# Side-chain replacements in a minibinder against a GAF domain-containing protein

The target is a GAF domain-containing protein from Burkholderiales.

Target sequence: MAASIEHQLRQVGTQFADGKIDHPTARMRIVSAIQGHFRCSRVSYWYLYGEPGDRVLECVVSSGVEADTHAPGQRFLESAAPDYIQALIGARMYVCEDTLTDPNFASLRERYLKPNASRALLDAALSANGKMIGVLCLEQVGGPRKWTRPEVMAALRIATGISMFVARFNAQSVQVAAVQ

Starting binder sequence: DDDDVDEFFKDMFKFVDKDDYPEVLRDFLDVLKSFIKMFIKNDDDESREIYKDMIEDYLEVIKLFLEFIKKNQ

Modelled complex:
């Protein structure tokens, strides 16, 4: 029987706090545990930085199905889908059951028709220092997915809890840029 | 399950330096304010229900954090 997601994430936190694993290892284990729990295609963590209108999501780590868009350092610009990014930031979350029919993804149809592109996604904000500092993104490829109410609530709780852990261990220069 | 969630937050709160407790509480309140705004702004029943649940869950997180602060003064 697999341990609960809460237990798994606590173990990662303890191992990191005890100096047994480093930042990159902890971040990968977090997204891998979440991906396994939700049984979705991909889970990724993104830094958020920049000014309104010019915000950037930059991929830190991804677990699951590979895509060129999810290599570490890859960027998703607010200008590519301003309605999606503005809705995500305003609500501190975004629920998309089908990227091919969601109006906020209309400008991205070419991107979301590729084989490993997300067909559904669930975003939860990571917050620290009075600001949204990143996004935890759960994704399904291959077809649409209805994110159930318990799943949405669990993702938001996980994001809230890990924000304090993730913010403490983010690189200083990236964190300062995101705040500014 | 509920015990697992409480213990999860308790462990995560340990990553917060005591000097940052007021800032973290402010962060939680700003997030709650955003959820309340979205609840008020949305017209469809499914969205309102989700934001209502987000507000309720987040209030419990804030309560847990306040209890944590009180215990760790």
């Amino acid at each position: 029987m697999a341990a609960s997601i809460e237990h798994q994430l606590r173990q990662v936190g303890t191992q990191f706090a005890d100096g047994k694993i480093d930042h990159p290892t902890a971040r990968m284990r977090i997204v891998s545990a979440i991906q396994g729990h939700f049984r979705c295609s991909r889970v990724s963590y993104w830094y958020l930085y920049g000014e309104p209108g010019d915000r950037v999501l930059e991929c830190v780590v991804s677990s699951g199905v590979e895509a060129d868009t999810h290599a570490p350092g890859q960027r998703f610009l607010e200008s590519a889908a301003p309605d999606y990014i503005q809705a995500l930031i305003g609500a501190r979350m975004y629920v998309c059951e089908d990227t091919l029919t969601d109006p906020n993804f209309a400008s991205l149809r070419e991107r979301y028709l590729k084989p490993n592109a997300s067909r559904a996604l669930l975003d939860a904000a990571l917050s620290a220092n009075g600001k949204m500092i990143g996004v935890l993104c759960l994704e399904q490829v291959g077809g649409p997915r209805k994110w159930t109410r318990p799943e949405v609530m669990a993702a938001l709780r996980i994001a809230t809890g890990i924000s304090m852990f993730v913010a403490r261990f983010n690189a200083q220069s990236v964190q300062v840029a995101a705040v500014q | 399950d509920d015990d697992d969630v409480d213990e999860f937050f308790k462990d995560m709160f340990k990553f917060v330096d005591k000097d940052d407790y007021p800032e973290v509480l402010r962060d939680f309140l700003d997030v709650l304010k955003s959820f309340i705004k979205m609840f008020i702004k949305n017209d469809d029943d499914e969205s309102r229900e989700i934001y209502k649940d987000m507000i309720e869950d987040y209030l419990e997180v804030i309560k847990l954090f306040l209890e944590f602060i009180k215990k760790n003064q």

Every structure and binding effect described here is computed rather than measured.

## Mutant 1

Relative to the starting binder, the first parent sequence, changing aspartate 30 to glutamate and serine 34 to histidine is predicted to weaken binding. His34 hydrogen-bonds to the target backbone at Gly90 and Ala91, whereas Glu30 loses a marginal contact with target Arg92. These contacts do not readily explain the decline.

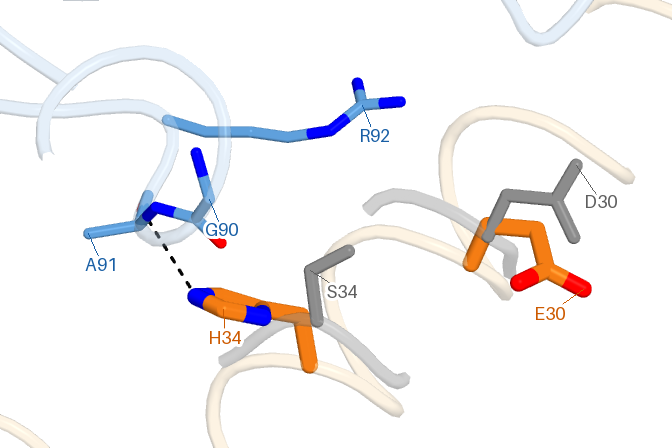
Serine 34 to histidine and aspartate 30 to glutamate beside target Gly90, Ala91 and Arg92, with old side chains gray, new ones orange and target residues blue. Dashes in these pictures mark polar contacts in a single prediction; the text goes by what most predictions agree on, which may be fewer bonds.

## Mutant 2

Replacing phenylalanine 9 with histidine in the binder's first helix is predicted to disfavor binding. Phe9 lies against target Arg157, Thr160 and Gly161, but histidine reaches only Thr160. The smaller, more polar ring probably covers this surface less well.

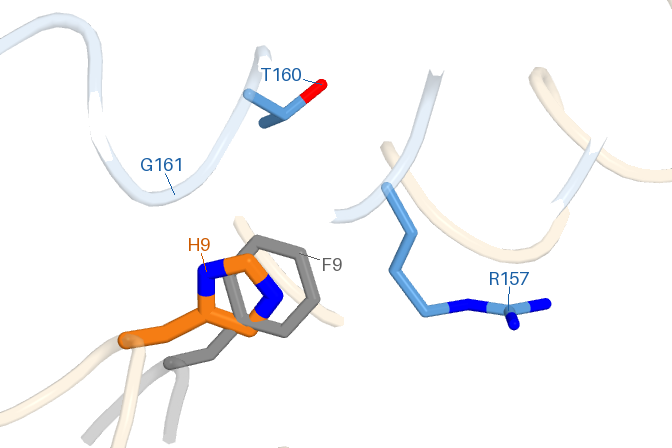
Phenylalanine 9 to histidine, with target Arg157, Thr160 and Gly161.

## Mutant 3

For phenylalanine 15 to asparagine, the computed binding outlook is strongly negative. The parent's ring rests among target Gly13, Ala17, Phe165 and Arg168, while the mutant cannot be placed reliably. A small amide presumably leaves this largely nonpolar site unfilled.

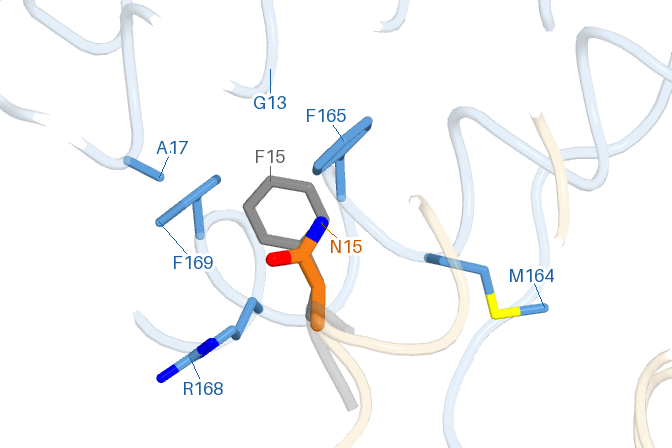
Phenylalanine 15 to asparagine, with target Gly13, Ala17, Phe165 and Arg168.

## Mutant 4

Predicted binding is severely impaired by glutamate 7 to leucine with phenylalanine 8 to histidine. Leu7 gives up a salt bridge to target Arg10. Phe8 nestles among target Glu6, Leu9, Arg10, Ile158, Gly161 and Ile162, of which histidine retains only Glu6. Lost hydrophobic burial is a likely cause, although neither replacement is tested alone.

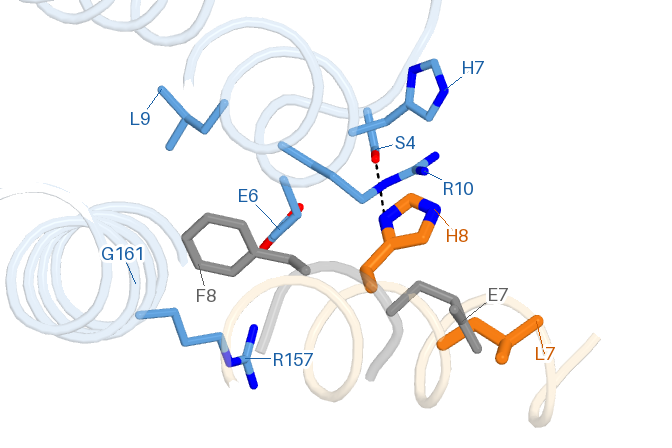
Phenylalanine 8 to histidine and glutamate 7 to leucine, with target Glu6, Leu9, Arg10 and Gly161.

## Mutant 5

Compared with the parent sequence, glutamate 49 to tryptophan is expected to bind about equally well. In the binder's third helix, a salt bridge to target Arg149 gives way to an indole lying against Arg149 and Met153. The added packing may offset the lost charge pair. The parent is retained.

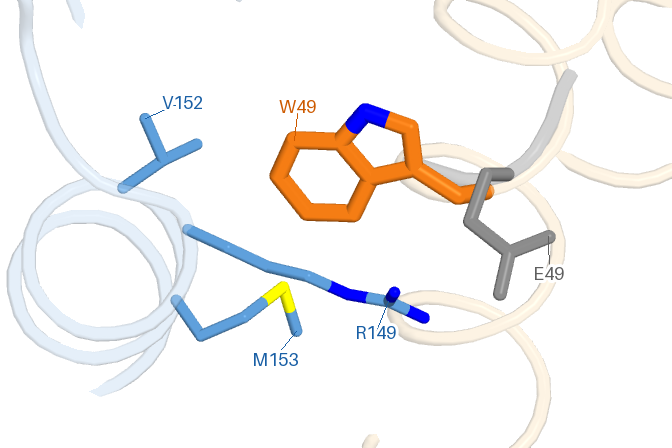
Glutamate 49 to tryptophan, with target Arg149 and Met153.

## Mutant 6

Methionine 12 to leucine with phenylalanine 13 to tyrosine, both in the first helix, strongly disfavors modelled binding. Leu12 keeps target Gly161 and adds Phe165, and Tyr13 still meets target Met164. However, binder Phe8 loses target Ile158, and binder Phe9 loses Gly161. The helix may sit less snugly, but the contacts hardly account for so large a penalty.

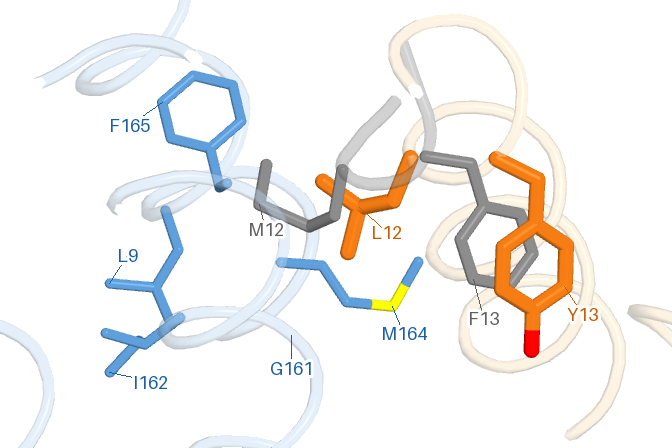
Methionine 12 to leucine and phenylalanine 13 to tyrosine, with target Gly161, Met164 and Phe165.

## Mutant 7

The predicted outlook for phenylalanine 9 to isoleucine with phenylalanine 15 to glutamate is negative. Ile9, like histidine earlier, touches only target Thr160, suggesting that hydrophobicity alone is insufficient. Glu15 trades the ring's packing for a salt bridge to target Arg168, while binder Asp17 loses its own bridge to that arginine.

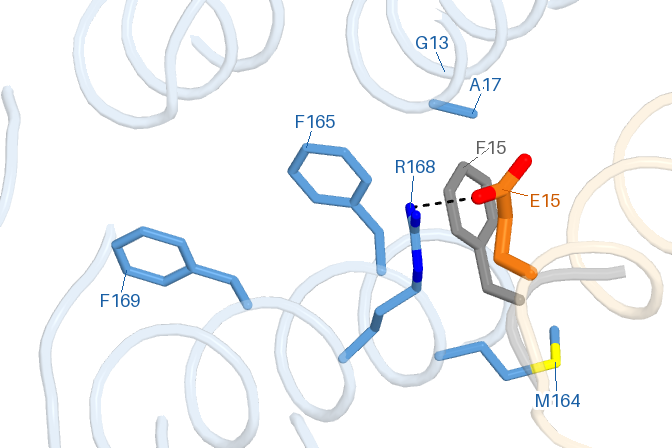
Phenylalanine 15 to glutamate, with target Gly13, Ala17, Phe165 and Arg168.

## Mutant 8

Computed binding is roughly preserved under glutamate 7 to tyrosine with aspartate 17 to glycine. Salt bridges to target Arg10 and Arg168 disappear, although Tyr7 still leans on Arg10 and gains a backbone hydrogen bond with it. Both bridges seem dispensable in this combination. The parent stays unchanged.

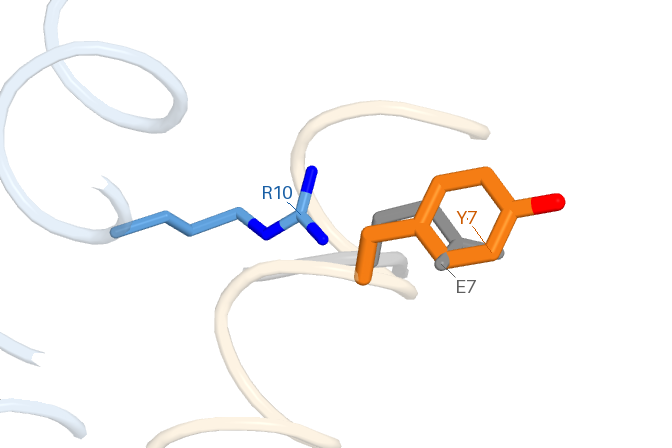
Glutamate 7 to tyrosine, with target Arg10.

## Mutant 9

Against the parent sequence, phenylalanine 8 to methionine with phenylalanine 13 to lysine is predicted to bind far worse. No dependable complex emerges. Flexible methionine replaces the ring beside target Leu9 and Ile162, and a charge replaces the ring against target Met164. Either could be responsible.

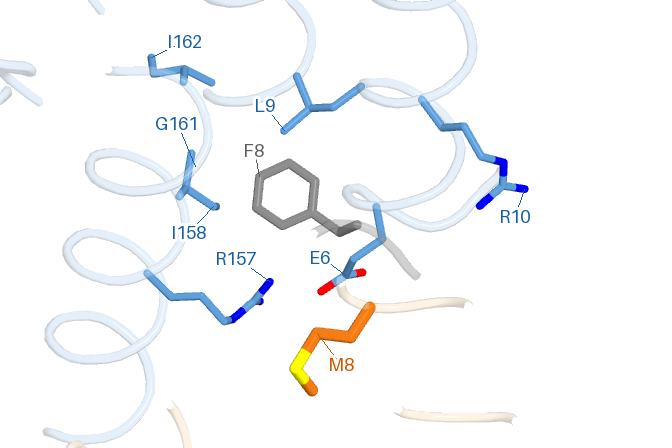
Phenylalanine 8 to methionine, with target Leu9, Ile158, Gly161 and Ile162.

## Mutant 10

Phenylalanine 9 to lysine with glutamate 49 to aspartate strongly disfavors predicted binding, leaving the binder's position uncertain. Asp49 shortens the partner of target Arg149, but tryptophan is tolerated there. Suspicion therefore falls on Lys9, which would bring a positive charge near target Arg157 in place of a ring.

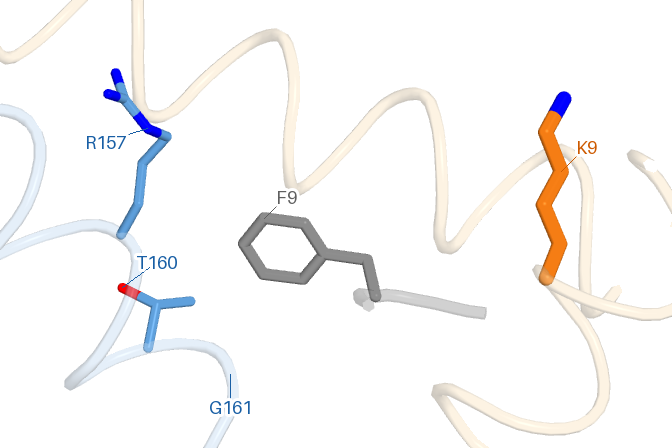
Phenylalanine 9 to lysine, overlaid on the parent's pose, with target Arg157, Thr160 and Gly161.

## Mutant 11

For phenylalanine 9 to lysine with tyrosine 58 to phenylalanine, the modelled outlook is strongly negative. Both original rings touch target Thr160, and the mutant again lacks a credible binding mode. The recurrence implicates Lys9, although loss of the Tyr58 hydroxyl may contribute.

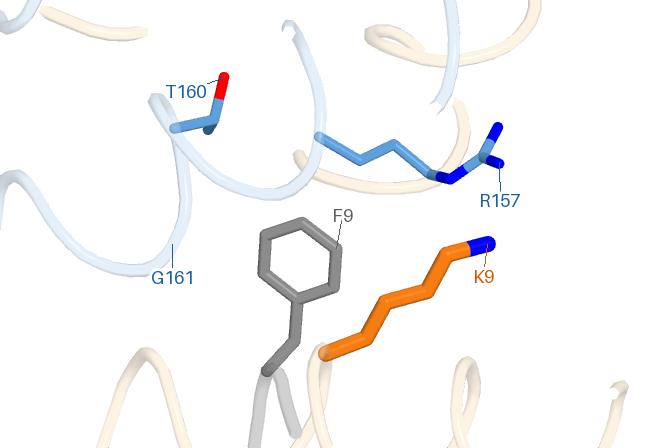
Phenylalanine 9 to lysine, superimposed on the parent's pose, with target Arg157, Thr160 and Gly161.

## Mutant 12

Predicted binding is improved by glutamate 23 to alanine with isoleucine 50 to leucine. Ala23 largely withdraws from target Asn129. Ile50 only grazes target Val152 and Met153, whereas Leu50 settles against Arg149 and Val152. Branching farther from the backbone may improve the fit, but the two effects cannot be separated. This mutant becomes the parent sequence.

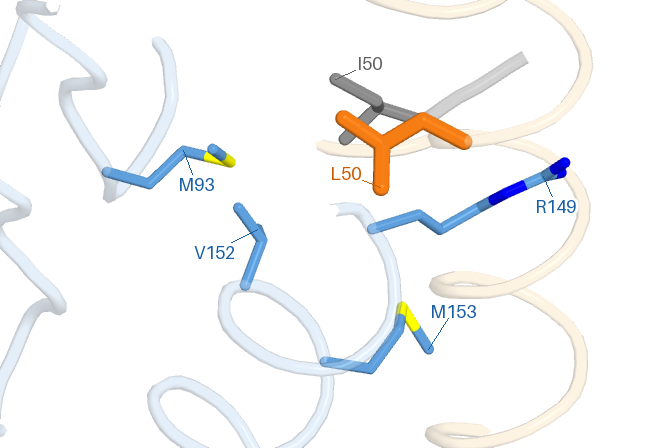
Isoleucine 50 to leucine, with target Arg149, Val152 and Met153.

## Mutant 13

Relative to this parent, phenylalanine 8 to isoleucine with aspartate 30 to glutamine is expected to bind much more weakly. The model finds no convincing arrangement. Asp30 only brushes target Arg92 and Gly130, so the likelier cause is removal of Phe8, whose broad ring isoleucine cannot mimic.

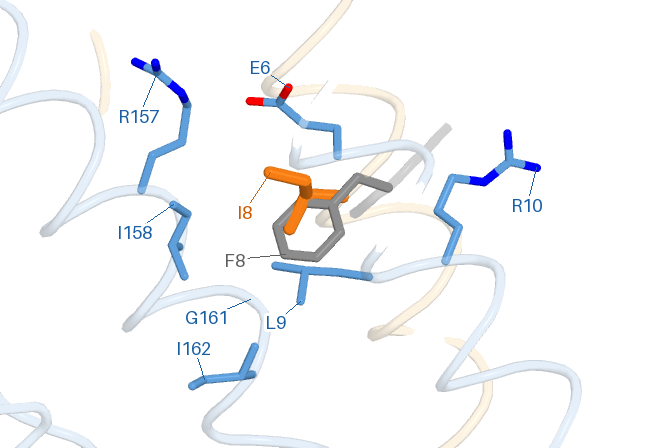
Phenylalanine 8 to isoleucine, overlaid on the parent's pose, with target Leu9, Ile158 and Gly161.

## Mutant 14

Valine 24 to glutamine in the binder's second helix favors computed binding. Valine makes no persistent contact, whereas the longer glutamine reaches target Met164. Its methylene groups plausibly help cover the methionine without introducing a charge. Gln24 joins the parent sequence.

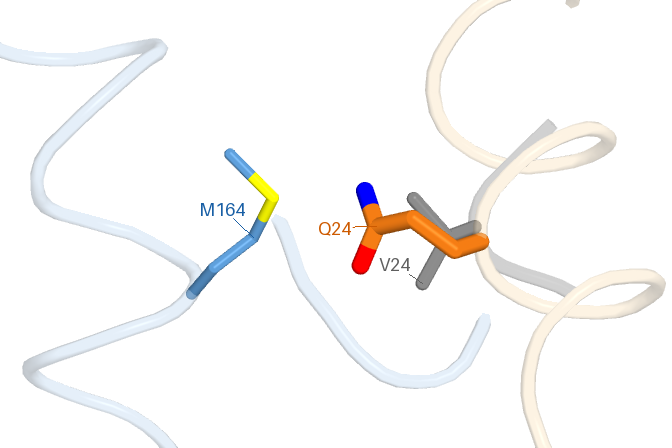
Valine 24 to glutamine, with target Met164.

## Mutant 15

The predicted outlook for aspartate 27 to glutamate with aspartate 57 to glutamate is positive. Asp27 hydrogen-bonds to the target backbone from Asn129 to Lys131. Glu27 keeps the Lys131 bond and adds a salt bridge to target Arg92 and a hydrogen bond to Ser127.

Glu57 surrenders a salt bridge to target Arg157 but extends its packing from Met153 to Leu156, and binder Tyr58 gains a hydrogen bond to target Thr160. Extra reach may help at either position. Both replacements enter the parent sequence.

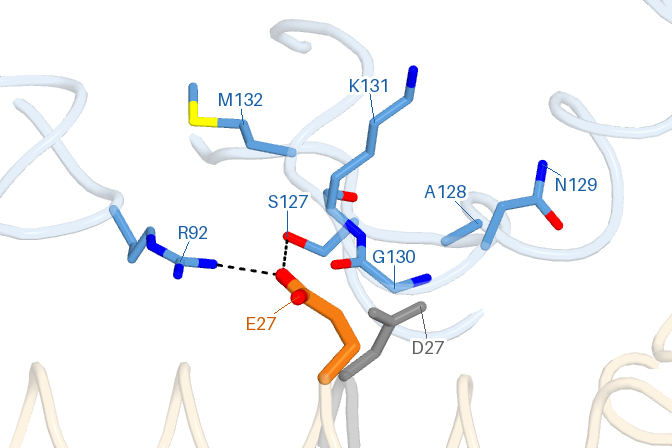
Aspartate 27 to glutamate, with target Arg92, Ser127, Asn129, Gly130 and Lys131.

## Mutant 16

Modelled binding is greatly impaired under aspartate 4 to serine with glutamine 24 to glutamate, and no trustworthy complex results. Ser4 replaces the hydrogen-bond partner of the target's own Ser4, while Glu24 would put a carboxylate against target Met164. Burying that charge could be costly, but either replacement may be at fault.

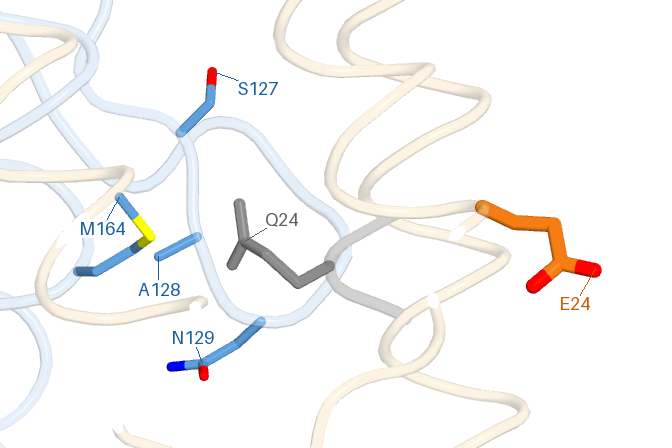
Glutamine 24 to glutamate, overlaid on the parent's pose, with target Ser127, Ala128, Asn129 and Met164.

## Mutant 17

Compared with the parent sequence, aspartate 11 to asparagine is predicted to bind about the same. The amide loses the salt bridge to target Arg10 but stays against it and hydrogen-bonds to target Thr14, perhaps an even exchange. The parent is kept.

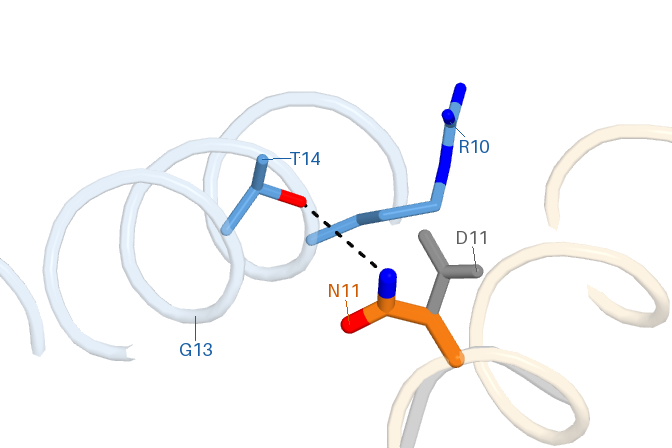
Aspartate 11 to asparagine, with target Arg10, Gly13 and Thr14.

## The final design

Mutant 15 is the best overall, with a confidently modelled interface and far better predicted binding than the start. It carries Ala23, Gln24, Glu27, Leu50 and Glu57.

Final binder sequence: DDDDVDEFFKDMFKFVDKDDYPAQLREFLDVLKSFIKMFIKNDDDESRELYKDMIEEYLEVIKLFLEFIKKNQ

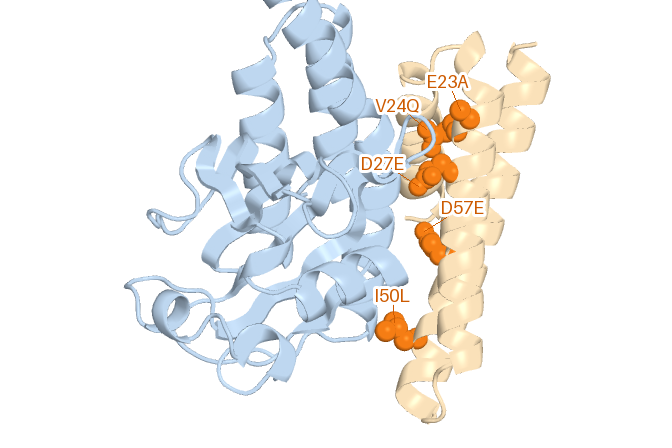
The final complex, with the target pale blue, the binder pale orange and side chains differing from the start as orange spheres.

## What the target wants

The predictions favor phenylalanine at binder positions 8, 9 and 15, covering the target's helical surface around Leu9, Gly13, Gly161 and Phe165. Small residues such as glycine probably leave room for these broad rings. Every mutant replacing one fares worse, although the evidence for Phe8 comes only from paired replacements. Met12 and Phe13 are also best retained.

Around this core, the predictions favor neutral glutamine at binder position 24 against target Met164. They also favor two pairs: Ala23 with Leu50, the latter against target Val152, and Glu27 with Glu57, which reach the target's Arg92 and Leu156, respectively.

Salt bridges from binder positions 7, 11, 17 and 49 appear exchangeable, though none of these exchanges brings a predicted gain. The changes to avoid are smaller or polar substitutes for the core rings, especially lysine at position 9, and, less certainly, a new charge beside target Met164.